Fitting a minibinder to a mixed surface on an ArsR family regulator

A surface that places basic side chains beside polar groups, exposed backbone and nonpolar patches poses a problem of matching, since each group that loses its water on binding needs a suitable partner. Here that surface belongs to an ArsR family transcriptional regulator from Actinomycetes, and the partner is a 67-residue minibinder. All structures and binding effects are computed rather than measured, and may be mistaken.

The target sequence is: MLKAFADPARLRLLSLIQSAPEGEVSVSDLTAPLGLSQPTVSHHLRILTEAGLIERDKRGVWAYYRIVPSAIAAIADLLTPPRKRATKKAR

The starting binder is: SSLKDEIAKLEEKGIPYTVSLHIDDKGNKMYIISAPGLPTMEIDASNPPEDIALAEKLYEEWKARNQ

Folding the sequences together gives this model.
């Protein structure tokens, strides 16, 4: 289990990114749903980026974040209610 | 595109924007600039000096209005 998942705010961030209509978010998309300031959201995004779960795409002054493709299955499992998943994920 | 150009576009259209500052535990600064319906602009030490200077000026102006 990644330590990045230990903070409830970071799990909520991942859920918001996963459900975003275009698969990406900016800091301003996250402040109101989380009830957090822009600097606090930026702090959490940096932790998730350093953990390899999301990536920052910066083009000049513009920045947005998306889930790293190789992490999508693991994040989806974490955010989905448990079922019969003991062996299916490894294939 | 430069921060100056993007801010000029917002002001020409009358679009309000916010300016925030995040300082990490090493003292590195990031200016976070947001406007409705747009991705967020982030200005840090990797940006050209003129963008950093403008972001600082905008932050000081925003802070003065919102104290």
């Amino acid at each position: 289990m990644l330590k990045a998942f230990a903070d409830p705010a970071r799990l909520r961030l991942l859920s918001l990114i996963q459900s975003a209509p275009e698969g990406e978010v900016s800091v301003s998309d996250l402040t109101a749903p989380l009830g957090l300031s822009q600097p606090t959201v930026s702090h959490h995004l940096r932790i998730l980026t350093e953990a390899g779960l999301i990536e920052r795409d910066k083009r000049g002054v513009w920045a947005y974040y998306r889930i790293v493709p190789s992490a999508i299955a693991a994040i989806a499992d974490l955010l989905t209610p448990p079922r019969k998943r003991a062996t299916k994920k490894a294939r | 595109s430069s921060l100056k150009d993007e801010i000029a576009k917002l002001e020409e259209k009358g679009i309000p924007y916010t300016v925030s500052l995040h300082i990490d535990d090493k003292g590195n600064k990031m200016y976070i600039i947001s406007a409705p319906g747009l991705p967020t602009m982030e200005i840090d030490a990797s940006n050209p000096p003129e963008d950093i200077a403008l972001a600082e000026k905008l932050y000081e102006e925003w802070k003065a209005r919102n104290q």

In the starting model, the binder's first two strands face target helix residues Q38, P39, H43 and R46, while its third strand and adjoining loops meet the target's stretch from R56 to Y65. Each trial makes one or more swaps in the best binder so far, called the working design.

The first trial, E42W, alters the third strand, and one would expect the variant to bind more weakly than the working design. E42 forms a salt bridge with target R56 and a hydrogen bond with target Y65. Tryptophan keeps the backbone bonds to target K58 and V61 and lies against R56, but this packing apparently cannot replace the carboxylate.

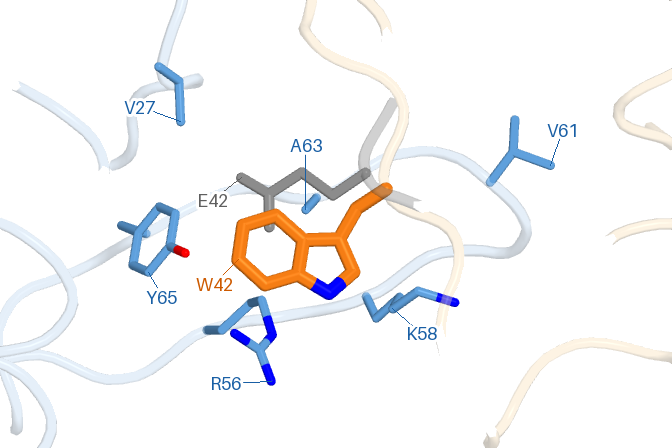
E42W near target R56, K58 and Y65, with the old side chain gray, the new one orange and target residues blue. Only one of the repeated predictions is pictured each time, with dashes for its possible hydrogen bonds; the description keeps to bonds found in a majority of the models.

When it comes to S1L, P39L and E42H together, predicted binding gets far worse. Originally the binder's terminal S1 grazes the target, its loop residue P39 rests on target W62, and E42 pairs with target R56. The variant cannot be placed reliably, so its contacts are unknown and no single swap can be blamed.

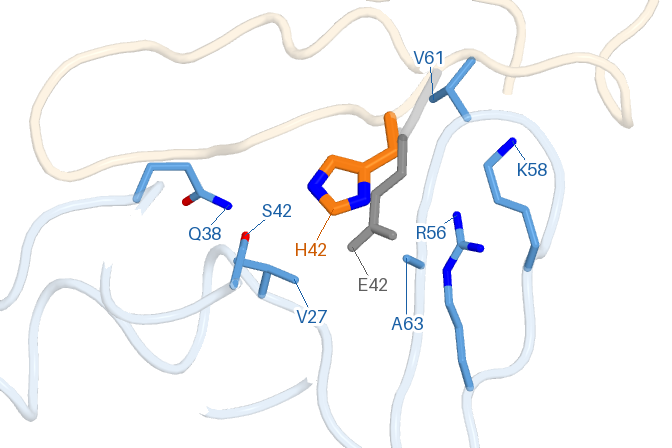
E42H near target R56, K58 and V61.

If S2V is introduced in the first helix, the predicted verdict is essentially no change. Valine settles against target V61, which serine only brushes, but the added nonpolar contact brings no evident benefit and is not kept.

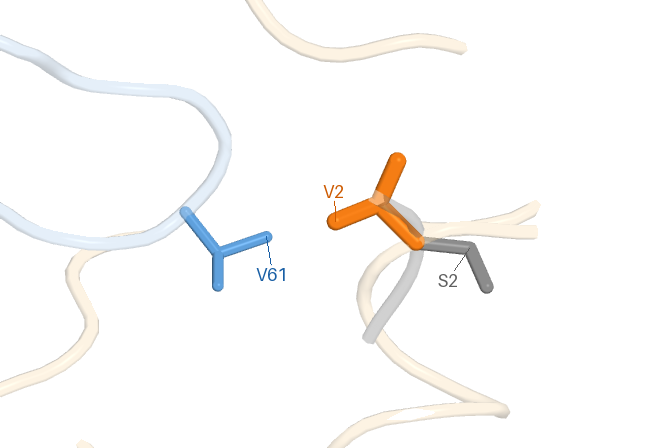
S2V beside target V61.

For the E42K variant, the computed strength of binding shrinks sharply, and no dependable bound arrangement emerges. Lysine reverses the charge that faces target R56, so repulsion in place of a salt bridge is a likely contributor.

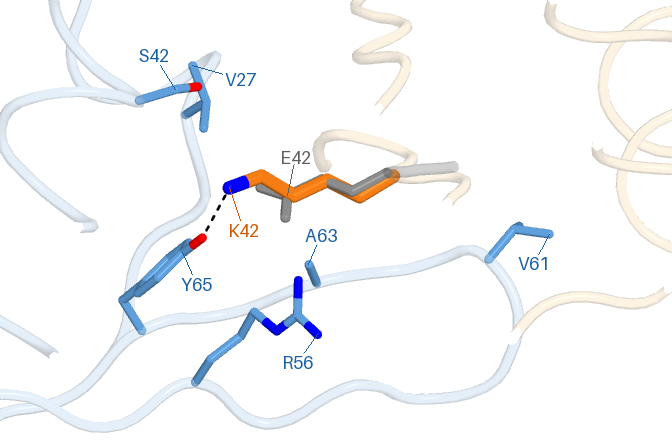
E42K near target R56, A63 and Y65.

The E42I variant's predicted binding falls far short of the working design's, again without a trustworthy placement. Isoleucine generally suits a strand, but it cannot pair with target R56 or accept a hydrogen bond from target Y65. A large loss thus seems possible without any charge reversal.

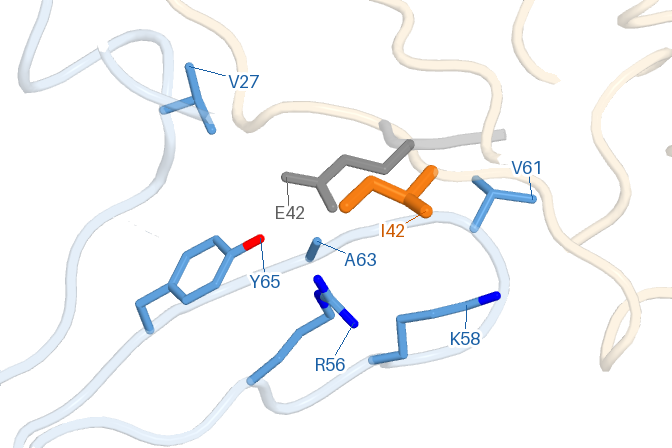
E42I near target R56, K58 and Y65.

One would expect M41W, also in the third strand, to make binding much weaker. The flexible methionine fits against target V61 and W62. A rigid indole may be too bulky there, although the variant's position on the target is too uncertain to show a clash.

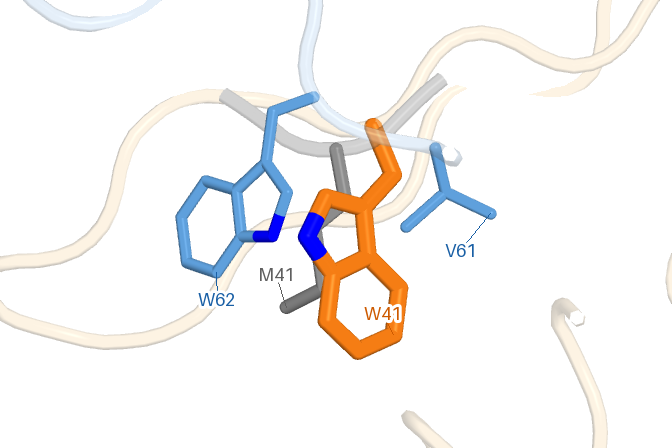
M41W beside target V61 and W62.

With T40H and E42M, modelled binding gets far worse. The binder's loop residue T40 hydrogen-bonds to target S26 and S28, so this trial removes a small, well-connected hydroxyl along with the acid facing target R56. No convincing complex results, and the two effects cannot be separated.

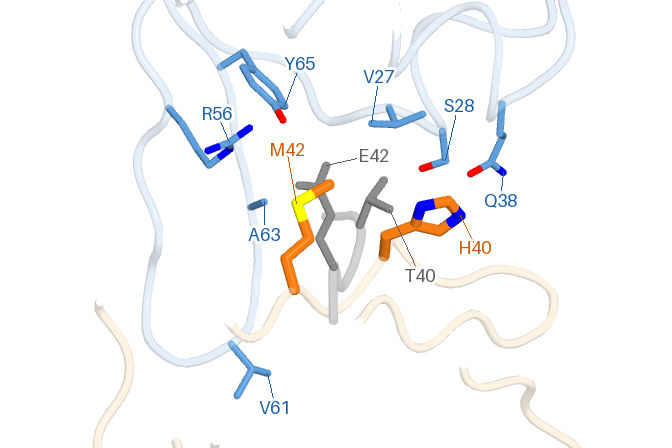
T40H and E42M near target S28, R56 and Y65.

If H22D is introduced in the first strand, the predicted verdict is improvement. Histidine lies against target P39 and H43 and bonds to the backbone of that proline. Aspartate still touches the proline, hydrogen-bonds to target S42 and forms a salt bridge with target R46, while binder S46 gains a bond to target K58. Charge pairing plausibly explains the gain, and H22D joins the working design.

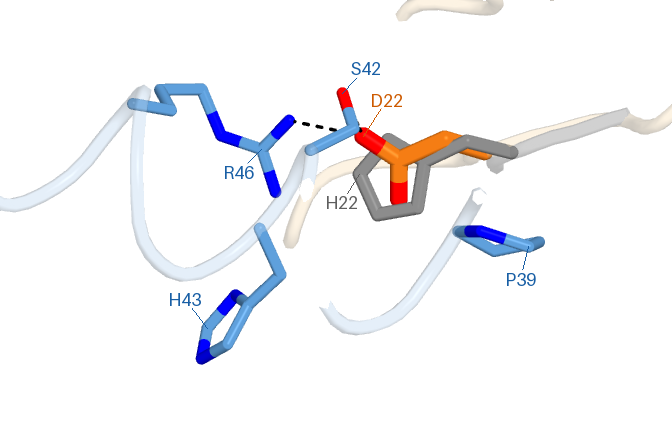
H22D among target P39, S42, H43 and R46.

For the variant with S2M and N47D, the predicted strength of binding grows. Methionine reaches from the first helix to target G60, and the loop aspartate turns a hydrogen bond with target K58 into a salt bridge, as binder D44 loses its own bridge to that lysine. Binder D22 shifts from target S42 toward H43 and adds a backbone bond to target R46, with which binder D24 also pairs. Both swaps are carried forward, their separate shares unknown.

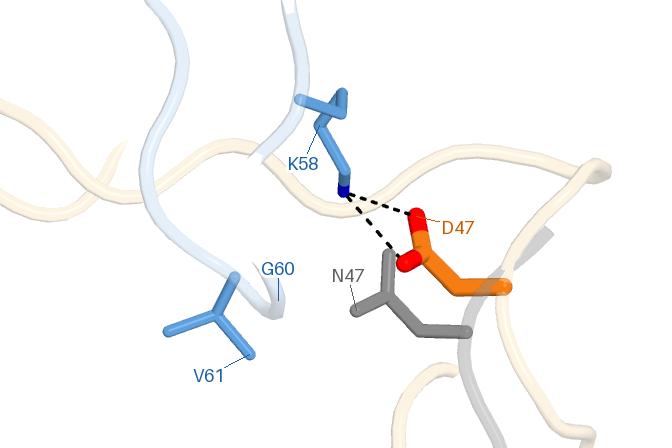
N47D near target K58, G60 and V61.

The I23V variant's modelled binding roughly parallels that of the working design. Either first-strand residue only skims target R46, and the loss of contact between binder I32 and target V27 appears to matter little. I23 stays.

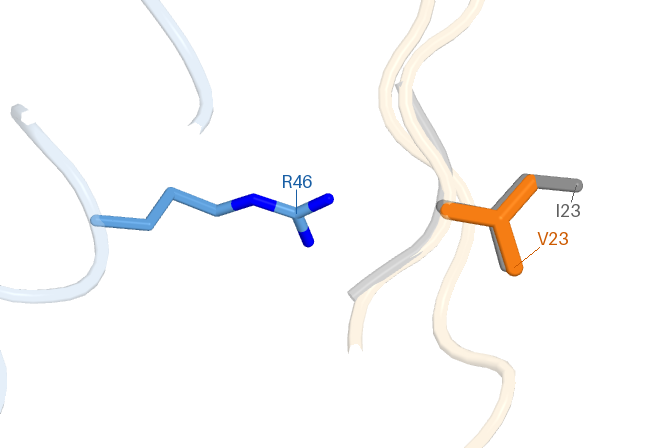
I23V near target R46.

One would expect the variant with L21I, D24E and M41V to bind more weakly. In the first strand, position 21 remains peripheral, while the longer E24 keeps its bridge to target R46 but approaches the like charge of target E50. V41 preserves contact with target V61 and W62, and binder D22 trades several contacts for a bond to target S42. Repulsion is one possible cause, though no swap is isolated.

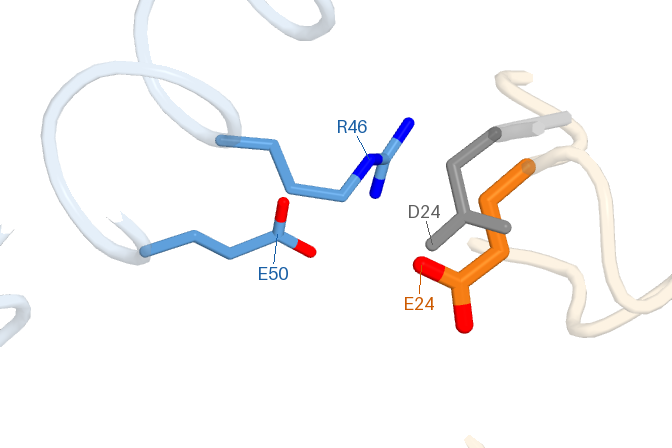
D24E near target R46 and E50.

When K26I, M30E and P39V are combined, predicted binding gets far worse. In the binder's loops, position 26 makes no lasting contact either way, and valine meets target W62 and Y64 as proline does. In the second strand, M30 lies against target R46, whereas E30 bonds to target S42 and R56. Binder D22 and D24 both lose bonds to R46, a disturbance that may outweigh the new pairing.

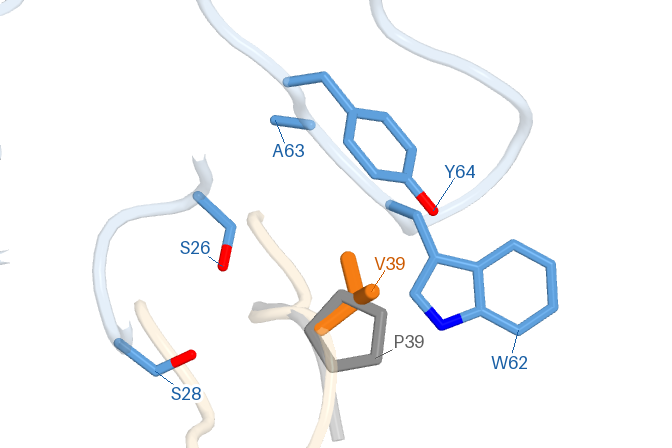
P39V near target W62 and Y64.

If E42N is introduced, the computed verdict is severe impairment. Asparagine retains the backbone bonds but offers target R56 only a neutral hydrogen bond and loses target Y65, while binder D22 also sheds contacts. Polarity alone seems insufficient here, which points to the charge and reach of glutamate.

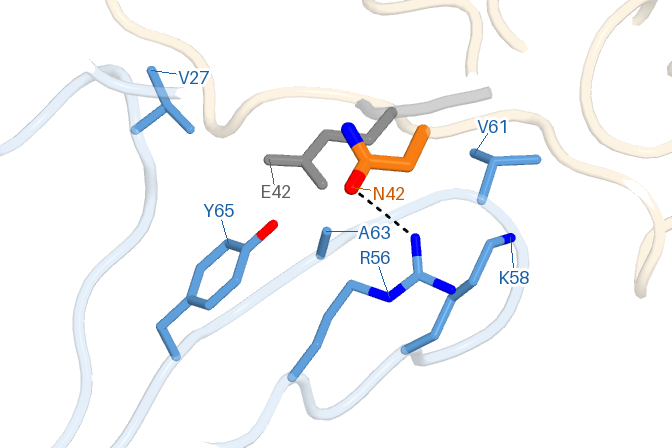
E42N near target R56, A63 and Y65.

For the variant with I23W, M30Y and S34Y, the predicted strength of binding persists at about the same level. In the second strand, Y34 exchanges serine's hydrogen bond to target Q38 for one to T31 and spreads over target V27, S28 and Q38. However, Y30 leaves target R46, and W23 hardly reaches it. Gains and losses may cancel, and none of these swaps is kept.

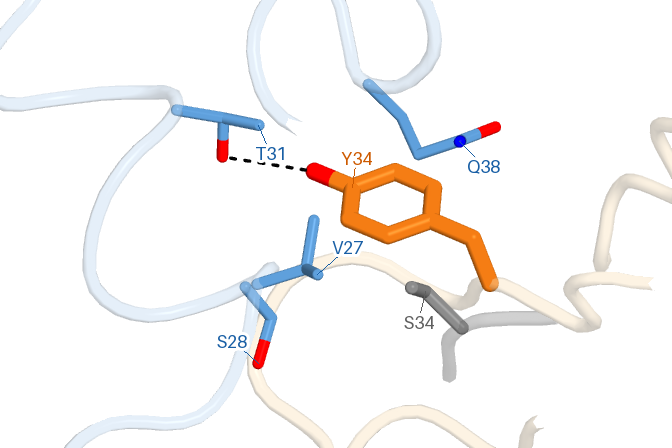
S34Y among target V27, S28, T31 and Q38.

With M2S, M30E and D47N, modelled binding greatly underperforms the working design. The two reversions give up the contact with target G60 and position 47's salt bridge to target K58, although binder D44 picks up that lysine. E30 again turns to target S42 and R56, and binder D24 again loses its bridge to target R46. The cost may therefore arise in both regions.

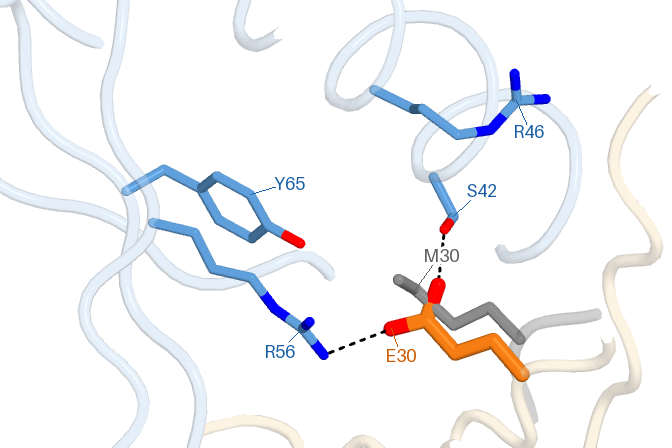
M30E near target S42, R46 and R56.

One would expect the variant with D22I, E42K and D47E to bind far more weakly. The three original acids pair with target R46, R56 and K58 respectively, and the swaps remove the first charge, reverse the second and lengthen the side chain bearing the third. The complex is too uncertain for new contacts to be read. E42K may suffice to explain the loss, given its earlier effect alone.

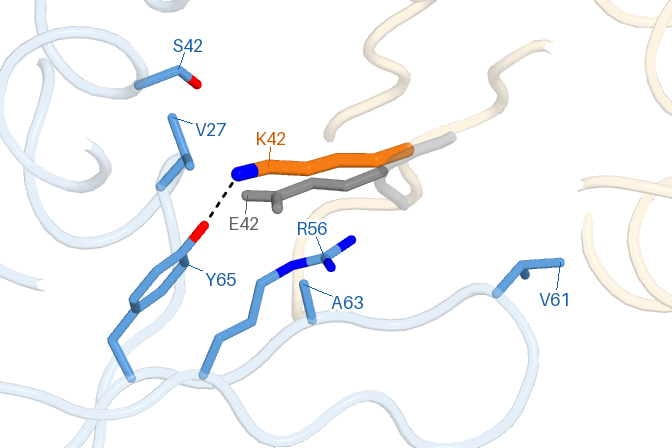
E42K near target R56, A63 and Y65.

When it comes to M30E alone, predicted binding gets worse. Glutamate gains salt bridges to target R46 and R56 and a hydrogen bond to target S42, yet R46 loses methionine's packing, the backbone bond from binder D22 and the bridge from binder D24. The new acid probably competes with those already present. The loss is smaller than in either combination containing M30E, suggesting that the accompanying swaps add a cost.

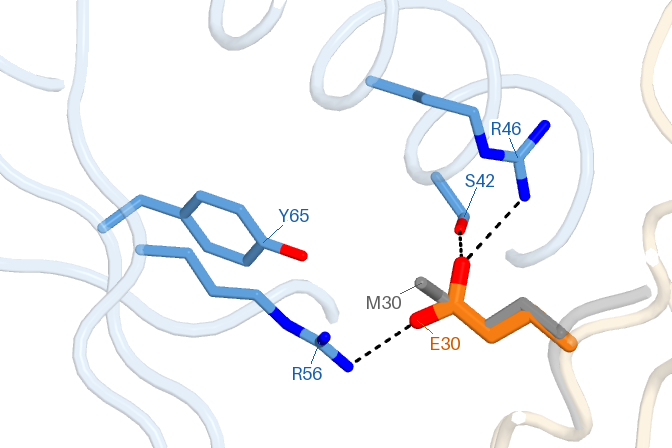
M30E among target S42, R46, R56 and Y65.

If E6S is introduced in the first helix, the predicted verdict is impairment. Glutamate rests against target W62, whereas serine scarcely reaches it. The value of E6 seems to lie in its length, which lets it cover part of the aromatic ring.

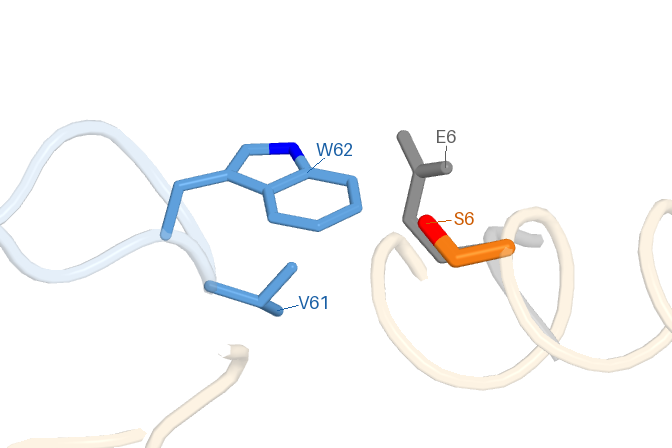
E6S near target V61 and W62.

For the variant with I32L, S34A and A45D, the predicted strength of binding grows. In the second strand, L32 exchanges target V27 for target P39 while staying against Q38 and S42, and A34 replaces a hydrogen bond to target Q38 with simple packing. Binder D22 gains bonds to target S42 and the H43 backbone, though binder T18 and T40 lose some of theirs. The loop residue D45 has no persistent contact. A closer fit against the target helix or longer-range attraction to its basic surface could be responsible, and all three swaps are kept.

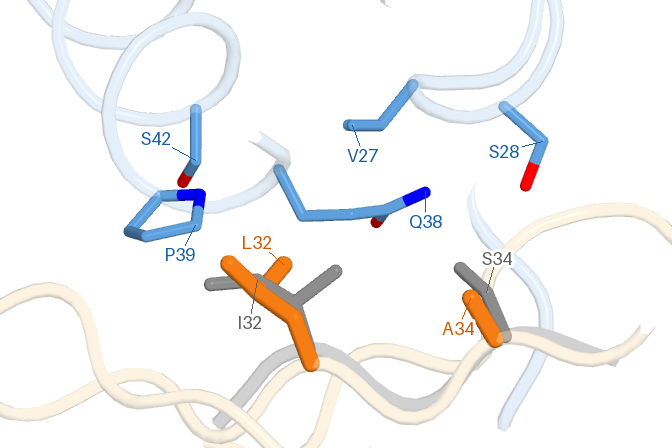
I32L and S34A near target V27, Q38, P39 and S42.

This variant is the best overall. It carries S2M, H22D, I32L, S34A, A45D and N47D and is predicted to bind far better than the start, with a confidently modelled interface.

Its sequence is: SMLKDEIAKLEEKGIPYTVSLDIDDKGNKMYLIAAPGLPTMEIDDSDPPEDIALAEKLYEEWKARNQ

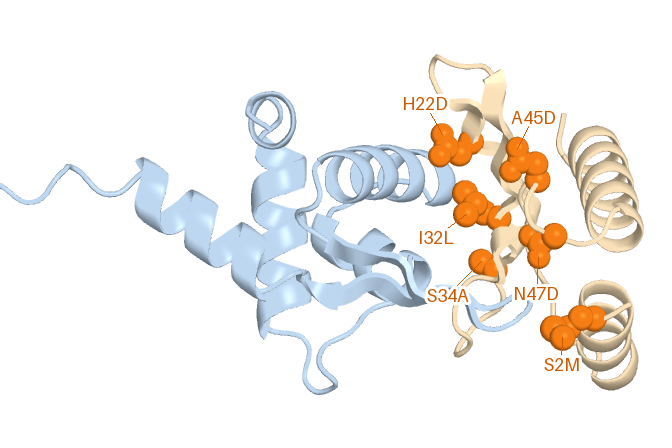
The final complex, with the target pale blue, the binder pale orange and side chains that differ from the start as orange spheres.

The predictions favor a binder that meets this target's basic residues with precisely placed acids. Foremost is glutamate at 42, which reaches target R56 and Y65 and outperforms every replacement tried. Aspartates at 22 and 24 serve target R46, and those at 44 and 47 serve target R56 and K58 respectively. Around them, the favored design has a small hydroxyl at 40 for target S28, long flexible side chains at 2, 6 and 41 against target G60 to W62, and methionine, leucine and alanine at 30, 32 and 34 along the target helix, although several of these choices are tested only in combination.

The predictions disfavor removing the acid at 42, placing tryptophan at 41, shortening residue 6 to serine or adding an acid at 30. An extra salt bridge or a broader contact appears to be worth little on this surface when it unsettles the pairings already in place.